# Designing a minibinder against a lactococcin 972 family bacteriocin

The target is a lactococcin 972 family bacteriocin from Corynebacterium.

Target sequence: MAELLGEAAPAFTTYWASVGRKVRYPAGGGTWEYGFWDAKARSYFTVNRCHTSTVIVNDRTQRSINTRGGQKSIAELWATNLPGTKDSYYYNFC

Starting binder: NNPEEEERNKIALLALVDKTHGEFLAGREPKDEEELKEAARKADSKEIREVIEAELDGLKNSSSKPRRKFARYMRRVLREVEAEQ

A model of the two together, with the target as the first chain:
């Protein structure tokens, strides 16, 4: 499995640390938006090469399709803000 | 069906679940159970119900009595709505 190139919001057991949309600009390029808002954990990534994004909530995982340069990759999971929830957000290159 | 309305209904239900949890932690019971039931009817979604049930299952062993009460309450409400359908 390819190593993850971007990771945010490690495992968290009481309250969402990642509430709200956050934006980062990775050193390898692109725009990475992630966090929990509108009842979904979200990881969106736009960059000029093949890429993916991923969210993990507890034991549920959604990985985006492989996404061509210039397009936004989308990974989303429905969730509630209840205690014991772990949320993690990633991006990667293909 | 209107996919945008369906998404808004799912968001609304999940927000009410979170609000209800907060009310139990504050030592209050919800004042308008019918609002919660109506949100559950509108969000008529096996996926959303399963998301909620999985998170409630994680609370059944909580050391927090208000959280256990919330989980029992919420599960009852969802089952009553399911029984209507």
């Amino acid at each position: 499995m390819a190593e993850l190139l971007g990771e945010a919001a490690p495992a968290f057991t009481t309250y969402w640390a990642s509430v709200g949309r956050k934006v980062r600009y990775p050193a390898g390029g692109g725009t990475w938006e992630y966090g929990f808002w509108d009842a979904k954990a979200r990881s969106y990534f736009t960059v000029n090469r093949c890429h993916t994004s991923t969210v993990i909530v507890n034991d549920r995982t959604q990985r985006s399709i492989n996404t061509r340069g210039g397009q936004k990759s989308i990974a989303e999971l429905w969730a509630t803000n209840l205690p014991g929830t772990k949320d993690s957000y990633y991006y990667n290159f293909c | 069906n209107n996919p945008e309305e369906e998404e808004r209904n799912k968001i609304a239900l999940l927000a009410l679940v979170d609000k209800t949890h907060g009310e139990f932690l504050a030592g209050r019971e919800p004042k308008d159970e019918e609002e919660l039931k109506e949100a559950a009817r509108k969000a008529d979604s096996k996926e959303i119900r399963e998301v909620i049930e999985a998170e409630l299952d994680g609370l059944k062993n909580s050391s927090s009595k208000p959280r256990r009460k919330f989980a029992r309450y919420m599960r009852r409400v969802l089952r009553e709505v399911e029984a209507e359908q």

Every structure and outcome described here is predicted by computation, and none has been measured.

## Helices 1 and 4

Trial 1 makes the swaps I11Y/F70V in the binder, and it ranks worse than the start. I11, on helix 1, rests against target D38, A39 and W78, whereas tyrosine keeps D38 and A39 but loses the tryptophan. On helix 4, valine gives up the contact F70 had with target L82, which binder L59 now meets instead. Either swap could be responsible. The starting sequence remains the working design.

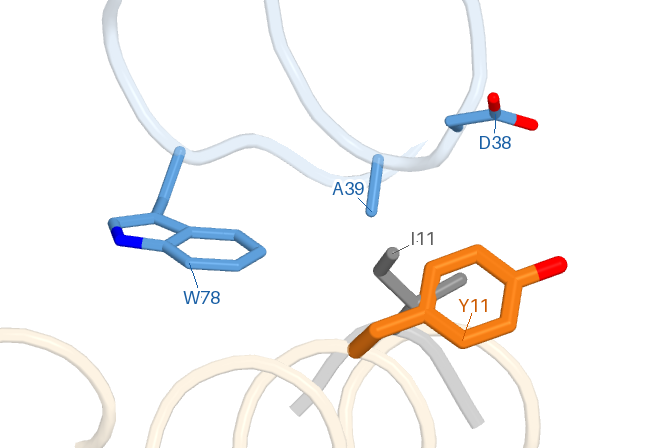
I11Y beside target D38, A39 and W78, with the old side chain in gray, the new one in orange and target residues in blue. Throughout, dashed lines are the polar contacts of just the one model drawn; only those that persist from model to model count as bonds in the text.

Trial 2, E82A, leaves the ranking essentially unchanged. This binder position lies on helix 4, and neither glutamate nor alanine makes a lasting contact with the target, which probably explains the indifference. The swap is not kept.

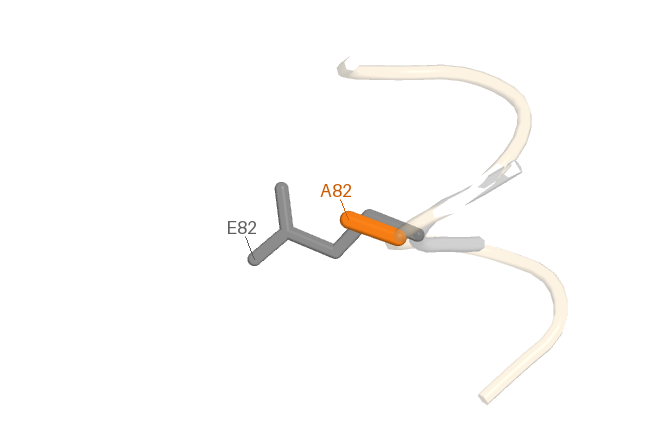
The binder's E82A swap, with no target residue near enough to draw.

## Around the target's W78

In trial 3, E47S/E55T is strongly disfavored by the calculation. Both glutamates sit on helix 3, E47 against target W78 and E55 against target T80. The variant cannot be placed reliably on the target. Shorter, uncharged side chains may fail to span the gap, but the trial does not separate the two swaps.

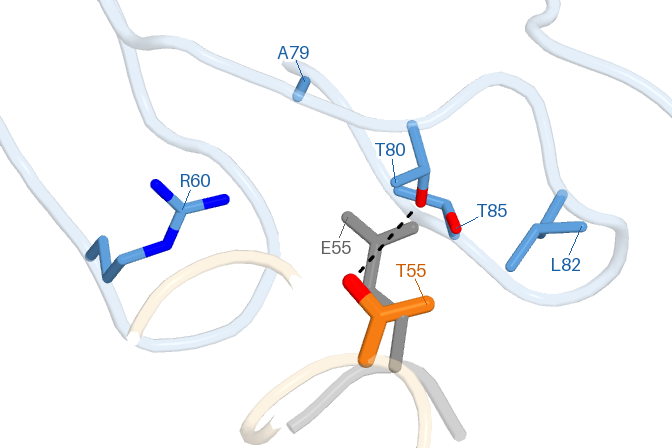
E55T with target R60, A79, T80, L82 and T85.

Trial 4 tries K10E alone and ranks far worse. Binder K10 lies against target W78, and with glutamate there the prediction finds no convincing binding mode. Lysine offers an indole ring both a long hydrocarbon stem and a positive charge, so a shorter, negative side chain is plausibly a poor substitute.

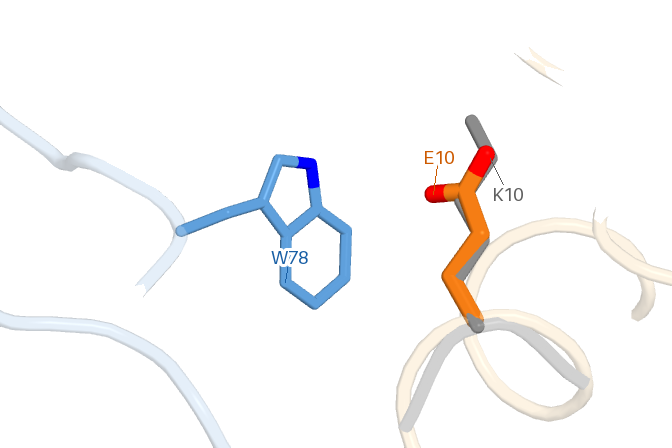
K10E next to target W78.

The calculation also heavily disfavors trial 5, E47W/V51W. In the working design both positions touch target W78, and V51 also meets target R60. The variant has no dependable docking arrangement, perhaps because bulky indoles a helical turn apart crowd the space that the target's own tryptophan needs.

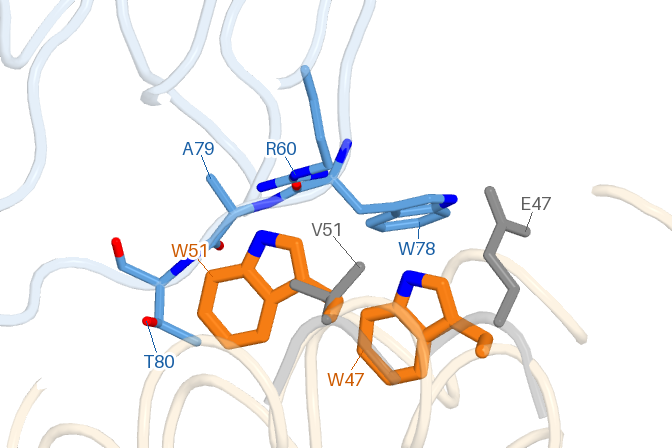
V51W and E47W, with the variant laid onto the earlier design's pose, near target R60, W78, A79 and T80.

## Along the target's 79–83 loop

Trial 6, L14F/F70A, ranks better and becomes the working design. On helix 1, L14 contacts target A39 and W78. Phenylalanine keeps these and extends to target A79 and T80, where the strand runs into a loop. Alanine at binder position 70, meanwhile, lets go of target L82. The broader coverage by the aromatic ring is an attractive explanation, although neither swap is tested alone. The design can evidently improve without the F70 contact.

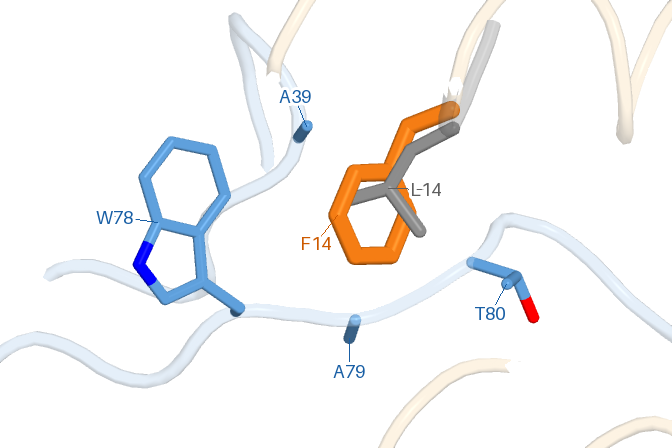
L14F with target A39, W78, A79 and T80.

Trial 7 adds D18N, which is favored by the calculation. D18, a turn further along helix 1, touches target N81 and hydrogen-bonds to its backbone. Asparagine bonds to the backbone of target T80 instead and leans on target L82, while binder R67 gains a hydrogen bond to the backbone of target P83. An amide can donate hydrogen bonds as well as accept them, which may suit this loop better than a carboxylate does. The working design now carries L14F/D18N/F70A.

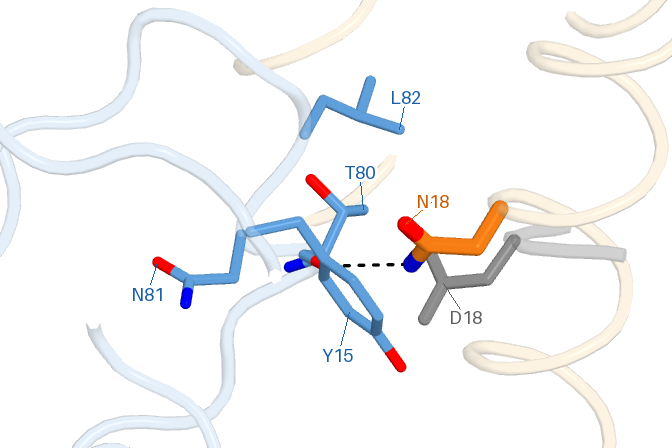
D18N among target Y15, T80, N81 and L82.

With E55D/R67Y, trial 8 ranks worse. In the working design, E55 now forms a salt bridge with target R60 and sits against target T80, hydrogen-bonding to its backbone and side chain. Aspartate preserves all of this. Tyrosine at 67, however, loses the backbone bond to target P83 and only grazes that residue, while binder L59 picks up target L82. The contacts point toward R67Y, but a cost from the shorter acid cannot be excluded.

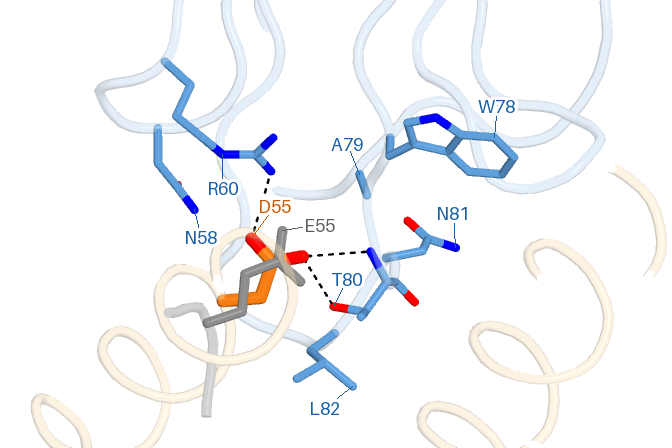
E55D with nearby target residues, including R60, W78 and T80.

## The strand residues K40, R60 and W78 of the target

Trial 9, E7R/V51D, ranks far worse. Binder E7 forms a salt bridge with target K40, and both E7 and V51 flank target W78. The variant yields no trustworthy placement. Arginine would face a like charge, and aspartate would bring a carboxylate into a nonpolar contact, so either could do the damage.

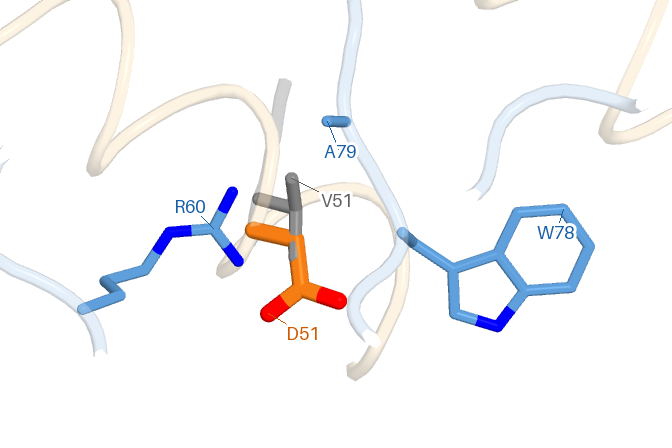
V51D near target R60, W78 and A79.

K10Y, in trial 10, is sharply disfavored. Tyrosine still lies against target W78, as lysine did, but binder N18 and R67 lose their hydrogen bonds to the backbone of target T80 and P83. The ring may shift how the binder sits, with consequences at the loop. Taken with K10E, this suggests that the position needs lysine's charge or its slim, flexible shape.

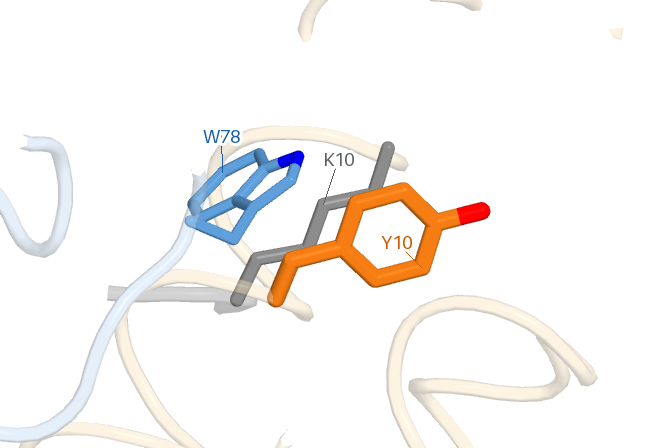
K10Y beside target W78.

Trial 11 pairs V51I/I52T and ranks much worse. Isoleucine at 51 contacts target R60 in place of W78, and threonine at 52 loses the faint contact that I52 had with target T80. A single added methyl group may be enough to spoil the fit beside the tryptophan, though making the neighboring position polar could also unsettle helix 3.

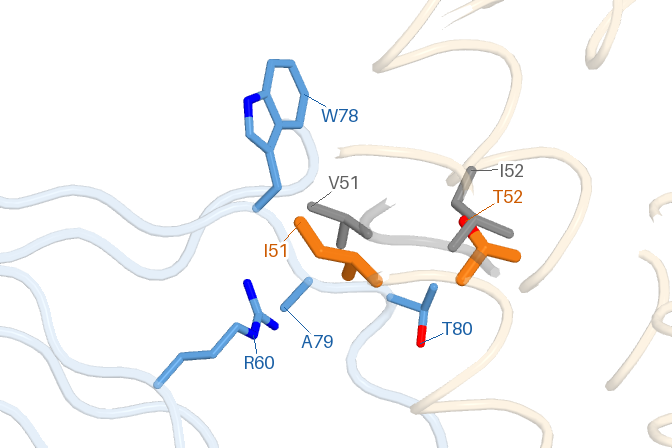
V51I and I52T with target R60, W78, A79 and T80.

## The target's L82 and P83

The calculation strongly disfavors H21I in trial 12. Binder H21, on helix 1, lies across target L82 and P83. Isoleucine retains only L82, which binder L59 now also touches. A flat imidazole may fit against the proline in a way that a branched aliphatic group cannot, although this modest change in contacts hardly explains so large a drop.

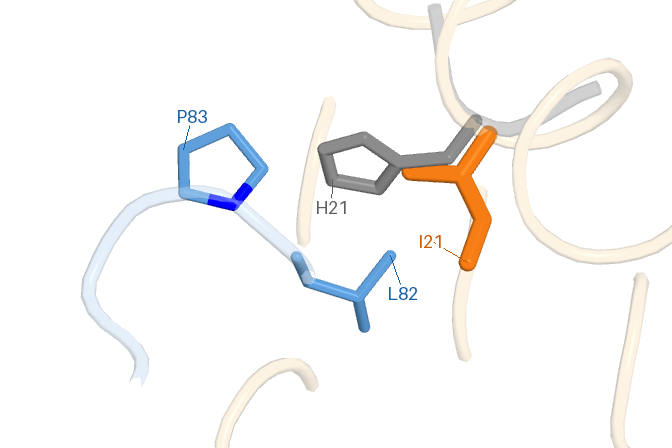
H21I beside target L82 and P83.

Trial 13, H21P, likewise ranks far worse. Where histidine covered target L82 and P83, proline leaves the binder without a credible docked position. It removes the imidazole, as isoleucine did, and may also distort helix 1 because it lacks a backbone NH.

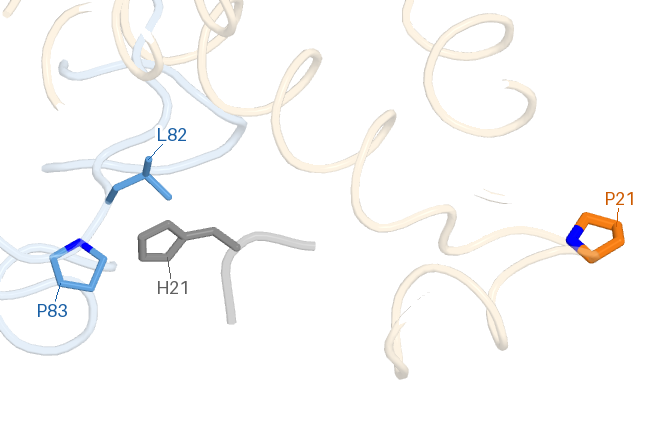
H21P, with the variant laid onto the earlier design's pose, near target L82 and P83.

## Across the strands and the loop

Trial 14, E7D/V51L, is disfavored by a wide margin. Aspartate keeps the charge of E7 but loses the salt bridge to target K40 and only brushes target W78, which suggests that reach matters. Leucine keeps the contact V51 had with W78 and adds target R60, while binder R67 loses its bond to target P83. Both swaps look conservative, and their shares of the loss cannot be separated.

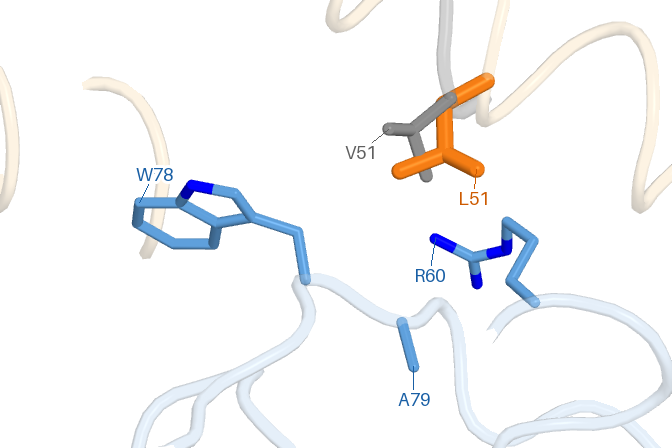
V51L with target R60, W78 and A79.

R67E ranks worse in trial 15. Arginine hydrogen-bonds to the backbone of target P83, whereas glutamate scarcely reaches that residue, and binder N18 switches its backbone partner from target T80 to N81. A proline backbone offers only an acceptor, so a long hydrogen-bond donor seems the natural partner. Glutamate cannot donate, and the tyrosine of trial 8 presumably has the wrong geometry.

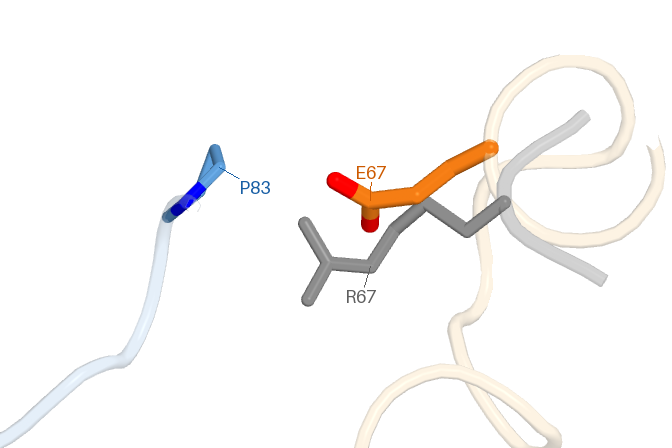
R67E next to target P83.

In trial 16, E55V ranks far worse. Valine touches target T80 and L82 but cannot make the glutamate's salt bridge to target R60 or its hydrogen bonds to T80. Binder N18 and R67 also lose their bonds to the target backbone. Since aspartate preserved the local polar contacts and the threonine variant fared badly, the carboxylate is probably what matters here.

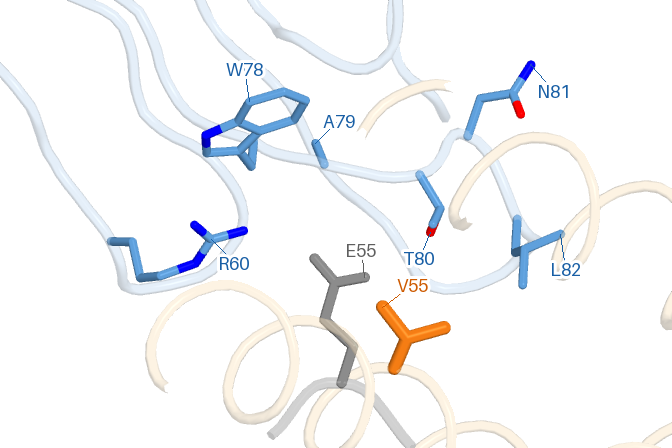
E55V with target R60 and the stretch from W78 to L82.

Trial 17, K10E/I11F, is heavily disfavored by the calculation. In the working design K10 and I11 both adjoin target W78, and I11 also meets target D38. The variant has no reliable bound arrangement. K10E was very damaging by itself in the starting design, so little can be concluded about the phenylalanine.

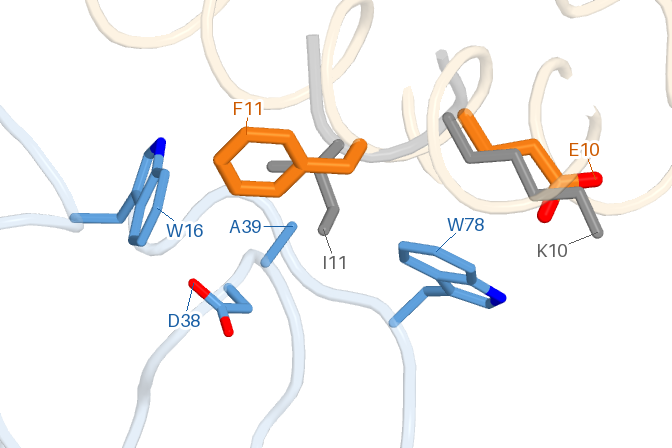
I11F and K10E near target W16, D38, A39 and W78.

## What the target wants from a binder

The best design is the one from trial 7, carrying L14F/D18N/F70A. It ranks far better than the start, and its interface is predicted with confidence.

Final binder: NNPEEEERNKIALFALVNKTHGEFLAGREPKDEEELKEAARKADSKEIREVIEAELDGLKNSSSKPRRKAARYMRRVLREVEAEQ

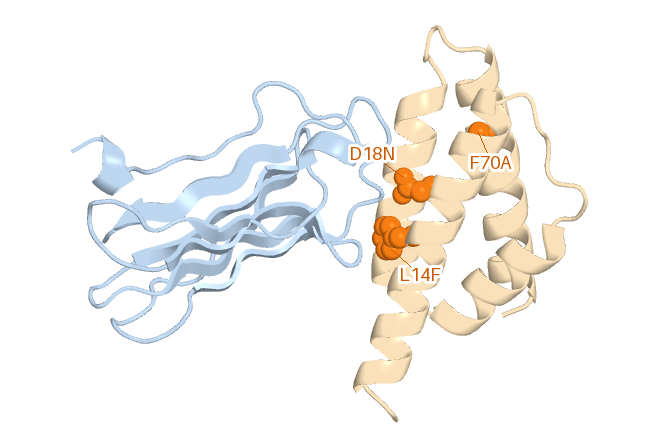
The whole final complex, with the target in pale blue, the binder in pale orange and side chains that differ from the start as orange spheres.

The predictions favor a binder that surrounds target W78 closely, using E7, K10, I11 and F14 from helix 1 and I48 and V51 from helix 3. They prefer lysine at 10 and appear to want an acid at 7 long enough to reach target K40, an aliphatic side chain at 11, an aromatic ring at 14 and a small hydrophobe at 51. Of these preferences, only the lysine rests on swaps made alone.

Along the target's loop, the predictions favor an amide at binder position 18 for the T80 backbone, histidine at 21 against L82 and P83, a carboxylate at 55 linking T80 with the strand residue R60, and arginine at 67 for the P83 backbone. Binder position 70 can be small, and binder position 82 accepts glutamate or alanine.

The calculation disfavors an acid or tyrosine at binder position 10, isoleucine or proline at 21, removal of the acid at 55 and loss of the arginine at 67. Every variant that alters E7 or V51 also ranks far worse, so even conservative swaps around target W78 deserve caution.